# Nanobody variants against a Shewanella algae RelE/ParE family toxin

The target is a type II toxin-antitoxin system RelE/ParE family toxin from Shewanella algae.

Target sequence: MNMNYSVVWEDDGVSDRLQHIEHLFENAGEAVAVKANNKVSSATDLLSASPYMGVGWSGKGRRLNIPALKISLFYSVDDEMKEVRISRMLHNSIRL

Starting nanobody (VHH), numbered sequentially along the chain: EVQLVESGGGLVQAGGSLRLSCVASGITFGYYIGAWYRQPPGNERDWVATITRRRTYYADSVKGRFTVSRDNAKNTLYLQMNSLEPEDTATYYCWDYINGIWGQGTLVTVSS

All structures and binding outcomes here are computer predictions, not measurements.

## 1. I33L and Y57F

With I33L and Y57F, predicted association with the target is on par with the starting sequence, which remains the parent. In CDR1, Leu33 meets target Leu18 and Ile21 just as isoleucine does. In CDR2, Phe57 keeps the tyrosine's contacts with target Phe25 and Glu26. Both mutations preserve shape and hydrophobic surface, which probably explains the tie.

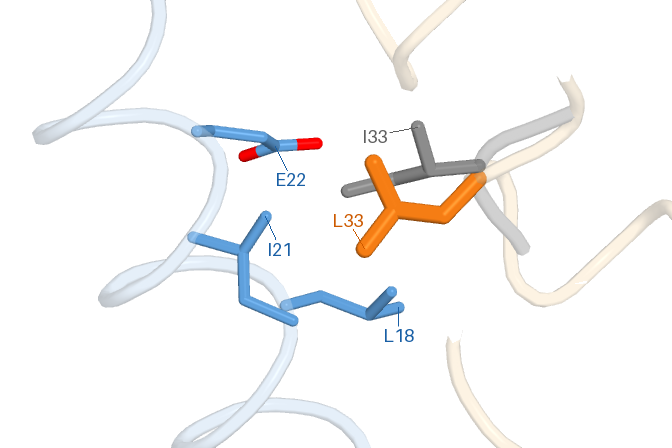
I33L near target Leu18, Ile21 and Glu22, with the old side chain gray, the new one orange and target residues blue. Here and below, any dashes link polar atoms that lie close in one sampled model; the description keeps to bonds found in a majority of the models.

## 2. R53T and Y57F

Under R53T and Y57F, the interface is predicted to become stronger, and this variant becomes the parent sequence. Thr53 gives up the arginine's salt bridge and backbone hydrogen bond to target Glu22 and only grazes target Leu18. Its CDR2 neighbors take over: Arg54 pairs with Glu22, Thr52 hydrogen-bonds to it and reaches Leu18, and Phe57 adds Glu22 to its contacts. The gain may come from this rearrangement, though neither mutation is tested alone.

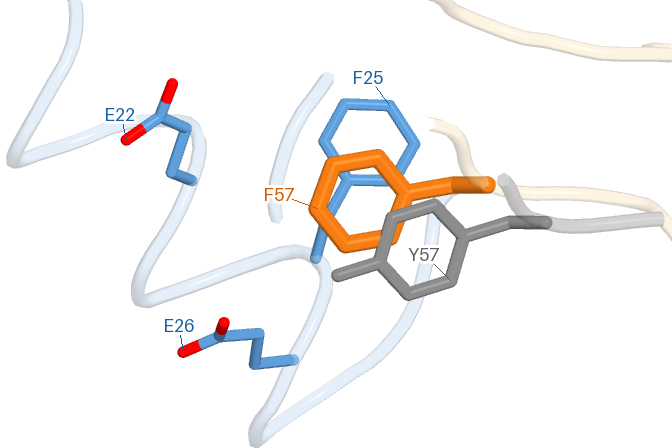
Y57F beside target Glu22, Phe25 and Glu26.

## 3. T52L, F57L, Y97I and I98D

Given T52L, F57L, Y97I and I98D, predicted binding drops sharply, and no reliable complex emerges. The variant removes Thr52's hydrogen bond to target Glu22 and two aromatic rings that rest on target Phe25. Asp98 might seem a natural partner for target Arg17, but its charge does not rescue the combination.

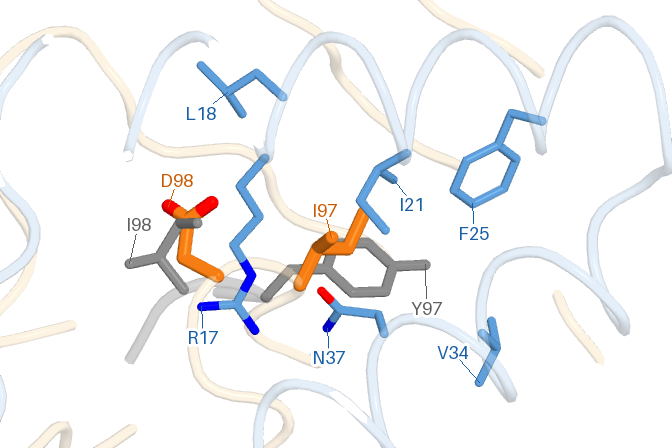
Y97I and I98D with target Arg17, Leu18, Ile21, Phe25, Val34 and Asn37.

## 4. I33A, T53R, Y97W and I98F

Against the parent sequence, the I33A, T53R, Y97W and I98F variant wins on predicted affinity, and all four mutations carry forward. In CDR3, Trp97 keeps the tyrosine's contacts with target Ile21, Phe25, Val34 and Asn37, adding target Ala33 and a backbone hydrogen bond to Asn37. Phe98 covers target Trp9, Val14, Arg17 and Leu18, where isoleucine reaches only Arg17.

The binder's Ala33 largely withdraws from the target, while the restored Arg53 lies against Leu18. Broader burial of hydrophobic surface by the two rings is a plausible, though not isolated, source of the gain.

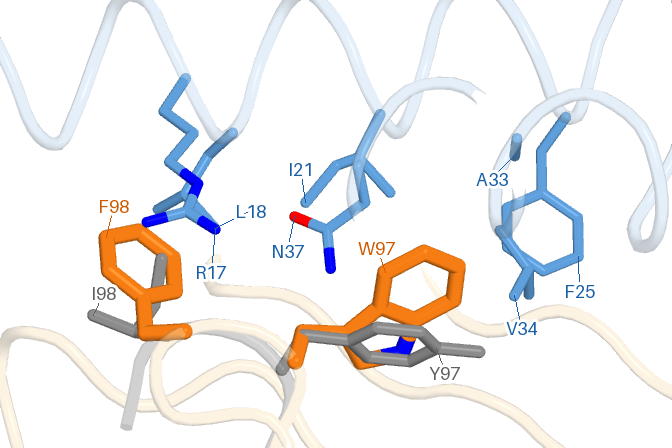
Y97W and I98F among target Arg17, Leu18, Ile21, Phe25, Ala33, Val34 and Asn37.

## 5. Y31S, R54Y and W97N

For Y31S, R54Y and W97N, the affinity prediction is far down, and the parent stays. Asn97 hydrogen-bonds to target Asn37 but abandons the tryptophan's hydrophobic contacts. Ser31 only brushes target Val14 and Leu18, and Tyr54 settles against target Glu22. The binder shifts, losing contacts with target Trp9 and Glu26. One polar bond seems a poor exchange for a large ring.

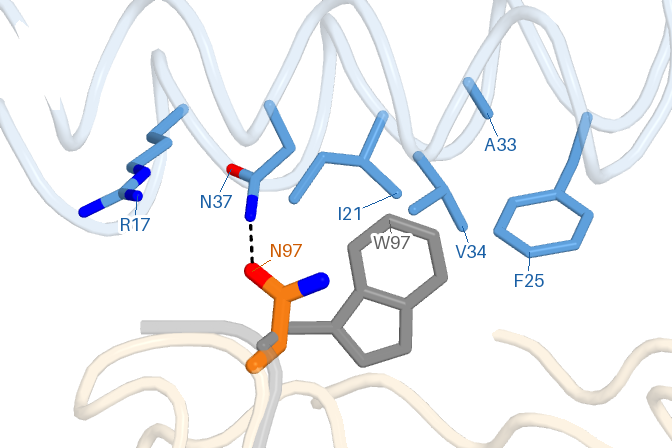
W97N with target Ile21, Phe25, Ala33, Val34 and Asn37.

## 6. Y31I and T50Y

Compared with the parent sequence, the binder carrying Y31I and T50Y shows a predicted loss of affinity. Ile31 lacks the tyrosine's contact with target Val14. Tyr50 keeps the threonine's contact with target Phe25, reaches target Val34 and hydrogen-bonds to target Glu30. However, Trp97 loses target Phe25, Ala33 and Val34, suggesting that the two rings compete for one surface.

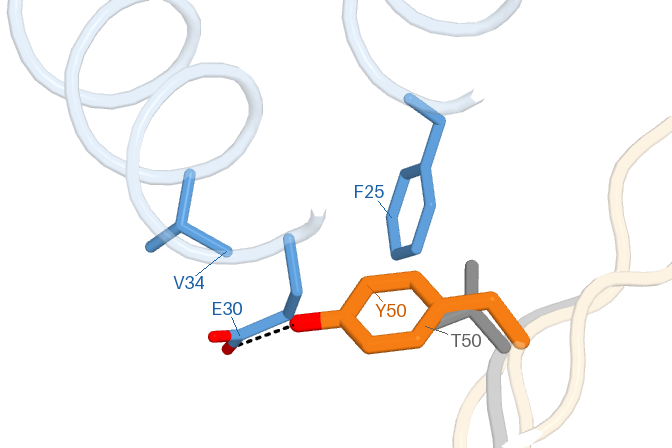
T50Y near target Phe25, Glu30 and Val34.

## 7. T52L and R54I

With T52L and R54I, predicted association is disfavored relative to the parent sequence. Leu52 gains contact with target Ile21 but cannot make the threonine's hydrogen bond to target Glu22. Ile54 loses the arginine's faint contacts with target Gln19 and Glu22. Arg55 forms a salt bridge to Glu22 while losing its packing against target Glu26. This acidic patch appears to prefer polar partners.

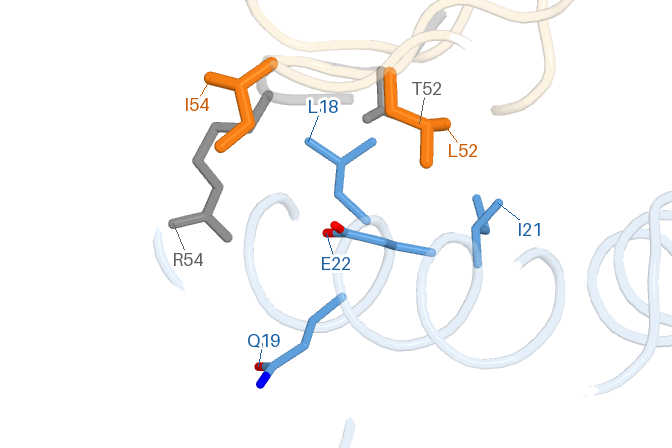
T52L and R54I near target Leu18, Gln19, Ile21 and Glu22.

## 8. Y31P, G34L and G100N

Under Y31P, G34L and G100N, the modelled interface becomes stronger, and this variant is the new parent sequence. None of the new residues holds a steady contact with the target, and Pro31 gives up the tyrosine's contact with target Val14. Neighboring Tyr32 gains target Leu18. The contacts do little to explain the result, though adding a proline and replacing two glycines may stiffen CDR1 and CDR3.

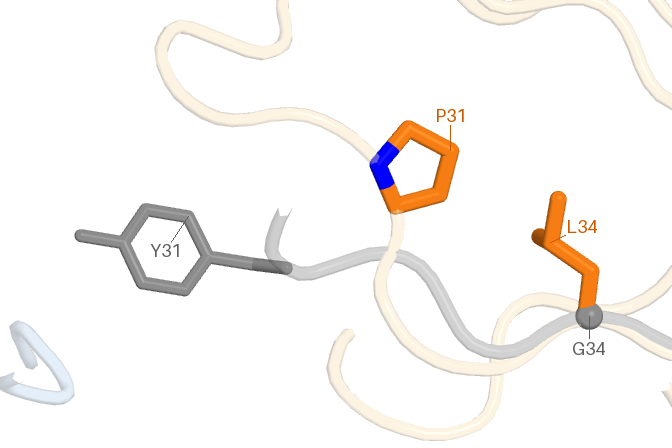
Y31P and G34L, with the old binder laid onto the new pose and no target residue close enough to draw.

## 9. T50I, R53K and W95R

Given T50I, R53K and W95R, predicted binding falls steeply, and the parent is kept. Ile50 still meets target Phe25. Lys53 retains the positive charge but loses the arginine's hydrogen bond to target Ser15 and its contact with Leu18. In CDR3, Arg95 only skims target Val34, a nonpolar side chain likely better suited to tryptophan. Packing against target Glu30 and Glu26 is also lost.

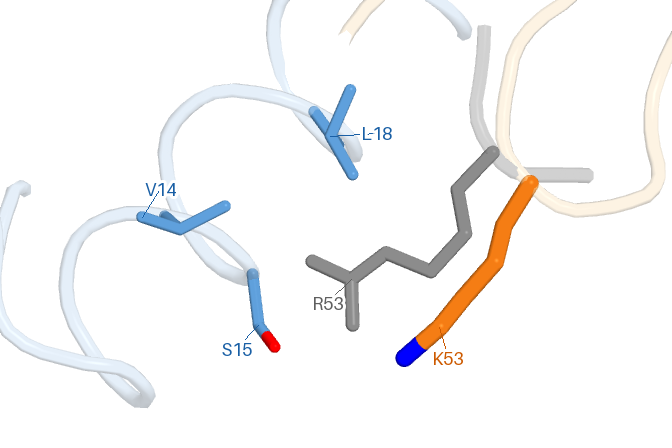
R53K near target Val14, Ser15 and Leu18.

## 10. R53I and F98G

Against the parent sequence, the R53I and F98G variant loses on predicted affinity. Ile53 keeps target Leu18 but cannot hydrogen-bond to Ser15. Gly98 vacates the site formed by target Trp9, Val14, Arg17 and Leu18, and Trp97 loses its backbone hydrogen bond. Pro31 and Tyr32 pick up nearby contacts, apparently too little to compensate.

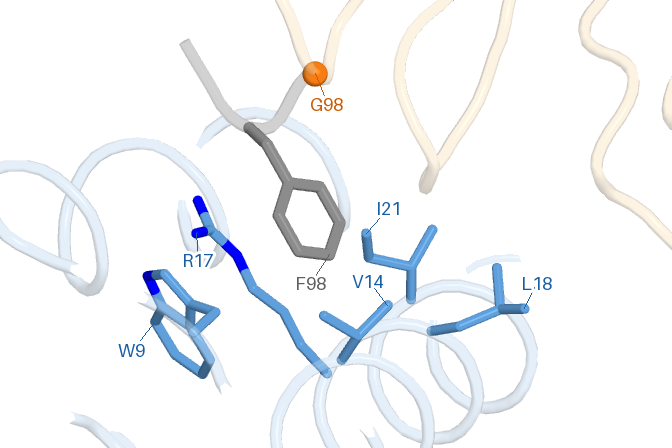
F98G with target Trp9, Val14, Arg17, Leu18 and Ile21.

## 11. Y32S, R53S and F57S

For Y32S, R53S and F57S, computed affinity is far below the parent's. Ser32 loses target Val14 and Leu18, Ser53 loses the bond to target Ser15 and only grazes Leu18, and Ser57 keeps just a trace of contact with target Phe25. Serine is probably too short and polar to cover this hydrophobic helix face.

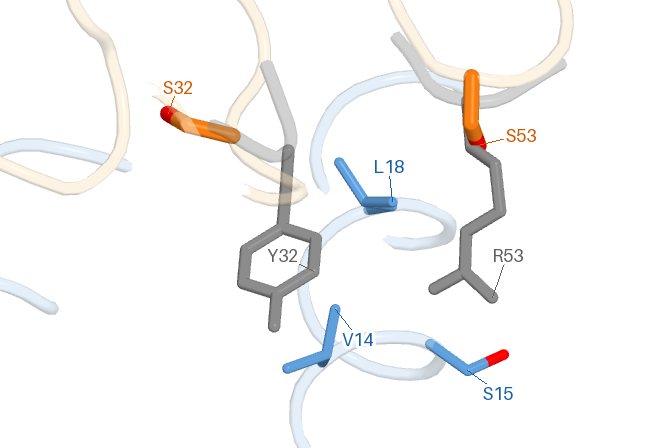
R53S and Y32S near target Val14, Ser15 and Leu18.

## 12. T50N and R54L

Compared with the parent sequence, the binder carrying T50N and R54L shows a large predicted loss of affinity. Asn50 still touches target Phe25, but Leu54 gives up the arginine's salt bridge to target Glu22. Trp97 also trades target Ala33 and Val34 for Leu18. Both the lost charge pair and the disturbed tryptophan may contribute.

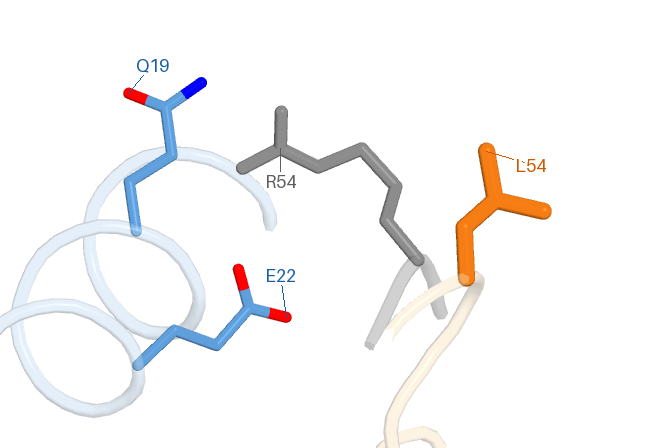
R54L near target Gln19 and Glu22.

## 13. T52A and F98R

With T52A and F98R, predicted association is strongly disfavored relative to the parent sequence. Ala52 loses target Leu18 and the hydrogen bond to Glu22, and Arg54's salt bridge goes too. Of the phenylalanine's partners, Arg98 keeps only a glancing contact with target Trp9. A positive charge probably fits poorly in a largely hydrophobic site bordered by target Arg17.

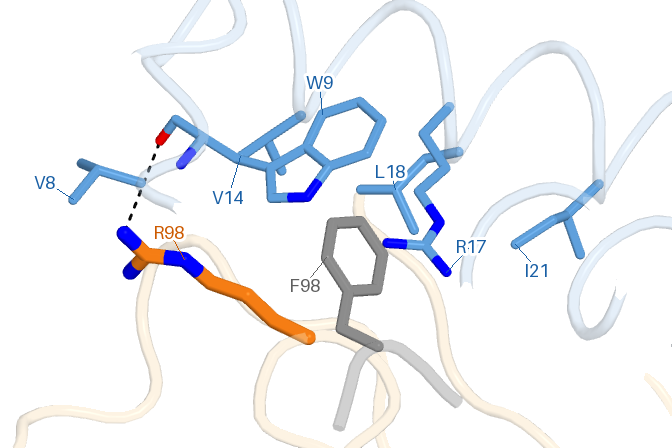
F98R with target Trp9, Val14, Arg17, Leu18 and Ile21.

## 14. R53T, R54Y and F57P

Under R53T, R54Y and F57P, the interface is expected to become weaker than the parent's. Thr53 loses the bond to target Ser15, Tyr54 touches target Glu22 without a salt bridge, and Pro57 keeps target Phe25 but not Glu22. R53T accompanies a predicted gain in variant 2, where Arg54 takes over the salt bridge, so removing both arginines may be what hurts here.

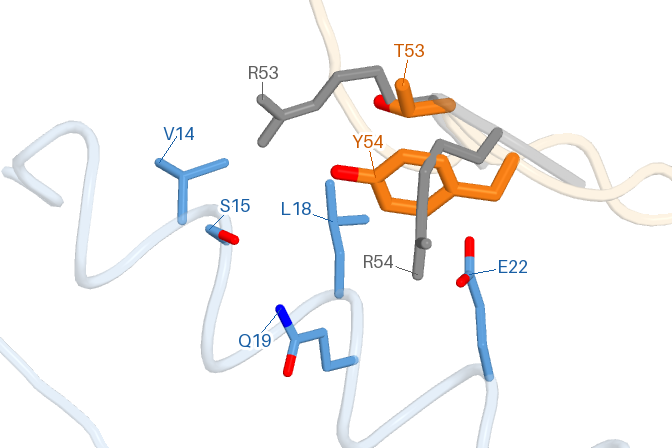
R53T and R54Y near target Ser15, Leu18, Gln19 and Glu22.

## 15. T50I, F57I, W95S and W97H

Given T50I, F57I, W95S and W97H, predicted binding drops far below the parent's. Ile57 preserves the phenylalanine's contacts, but Ile50 leaves target Phe25, Ser95 leaves target Val34, and His97 only brushes target Asn37. The binder moves, breaking framework Tyr37's hydrogen bond to target Glu30 and bringing its own Asp60 near that like charge. The two tryptophans probably help anchor the pose.

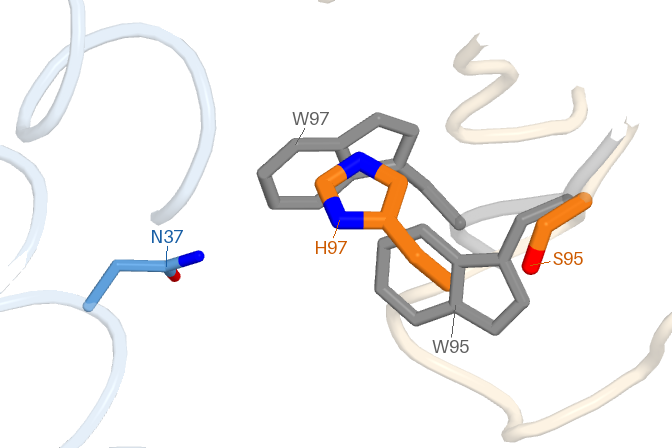
W97H and W95S near target Asn37, with the old binder laid onto the new pose.

## 16. R53N and N100Y

Against the parent sequence, the R53N and N100Y variant loses on computed affinity. Unlike the asparagine it replaces, Tyr100 reaches the target, hydrogen-bonding to Arg17, Asn37 and the backbone of Asn37 and Ser41. Meanwhile, Asn53 loses the bond to target Ser15 and most contact with Leu18, Trp95 loses target Val34, and Phe98 loses target Trp9. The new bonds apparently do not offset these losses.

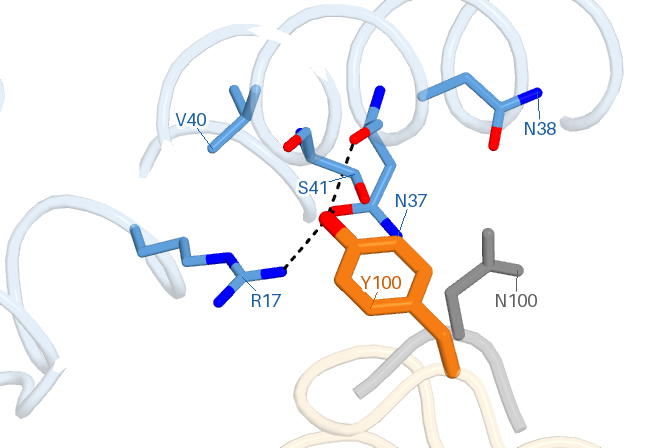
N100Y among target Arg17, Asn37, Asn38, Val40 and Ser41.

## 17. T52W and F98Y

For T52W and F98Y, the affinity prediction is sharply down from the parent's, with no dependable pose. Tryptophan may be too bulky where Thr52 sits against target Leu18 and Glu22, and Tyr98 adds a hydroxyl to a ring in a mostly nonpolar site. Without a pose, the two effects cannot be told apart.

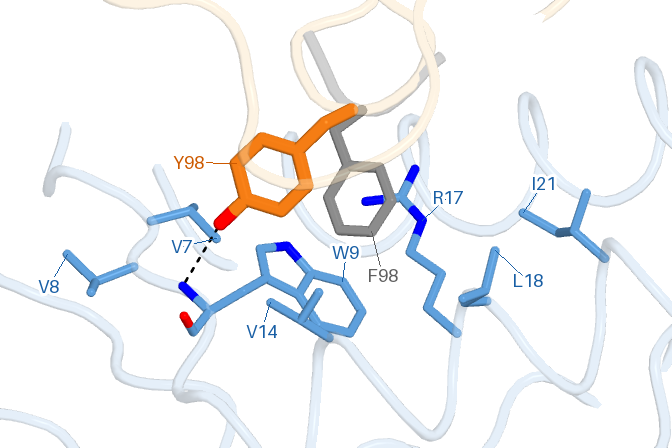
F98Y with target Trp9, Val14, Arg17, Leu18 and Ile21.

## 18. Y32F, A33K, R53E and F98V

Compared with the parent sequence, the binder carrying Y32F, A33K, R53E and F98V shows a large predicted loss of affinity and yields no trustworthy complex. Phe32 is a conservative change, but Lys33 introduces a charge near target Leu18 and Ile21, Glu53 reverses one near target Glu22, and Val98 shrinks a broad hydrophobic contact. Any of these could contribute.

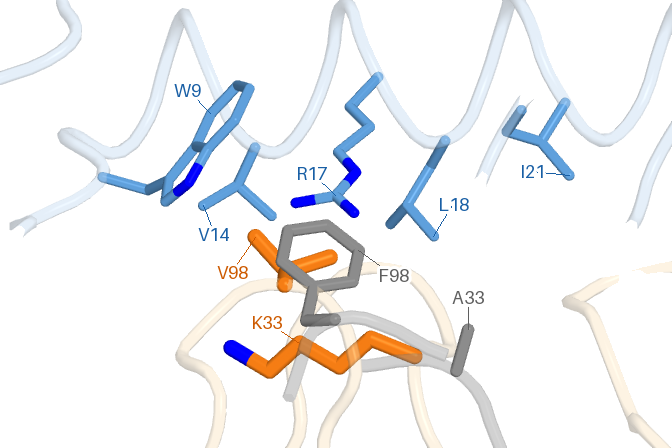
F98V and A33K with target Trp9, Val14, Arg17, Leu18 and Ile21.

## 19. Y32L and R54L

With Y32L and R54L, predicted association is disfavored relative to the parent sequence. Leu32 loses target Val14 and only grazes Leu18, while Leu54 cannot form the salt bridge to target Glu22. Thr52 also loses Leu18, and Phe98 loses target Trp9. Leucine seems to supply neither the ring's reach nor the arginine's charge.

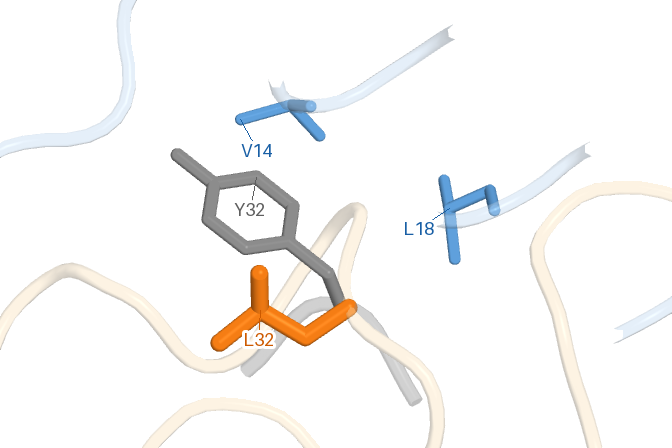
Y32L near target Val14 and Leu18.

## The final design and what the target favors

Variant 8 is the best overall, with a confidently modelled interface and far better predicted binding than the start. It carries Y31P, I33A, G34L, Y57F, Y97W, I98F and G100N.

Final sequence: EVQLVESGGGLVQAGGSLRLSCVASGITFGPYALAWYRQPPGNERDWVATITRRRTFYADSVKGRFTVSRDNAKNTLYLQMNSLEPEDTATYYCWDWFNNIWGQGTLVTVSS

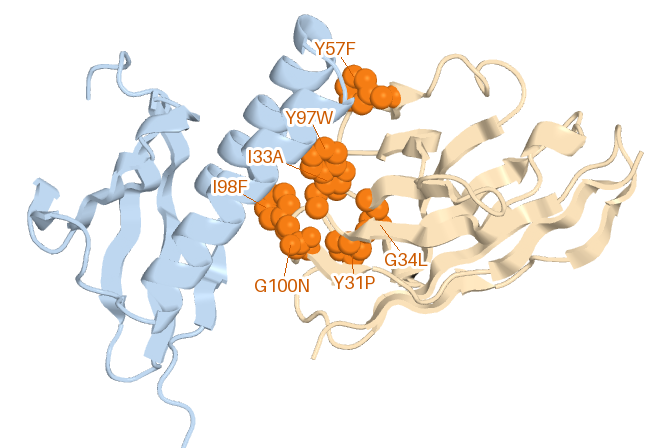
The final complex, with the target pale blue, the binder pale orange and side chains that differ from the start as orange spheres.

The predictions favor aromatic cover over the target's hydrophobic helix surfaces, although no mutation is tested alone. Binder Trp97 spans target Ile21, Phe25, Ala33, Val34 and Asn37, and Phe98 fills the site at target Trp9, Val14, Arg17 and Leu18. Tyr32, Phe57, Trp95 and framework Trp47 extend this cover.

Along the polar edge, they favor a small hydrogen-bonding residue at binder position 52 and an arginine at 54 for target Glu22. Arg55 pairs with target Glu26, Tyr37 bonds to target Glu30, and Arg53 bonds to target Ser15, though threonine can serve at 53 in some settings.

The predictions disfavor combinations that shrink or charge the side chains at binder positions 95, 97 and 98, add bulk at 50 or 52, or remove the charge at 54. New hydrogen bonds appear to be a poor trade when they come at the cost of existing aromatic contacts.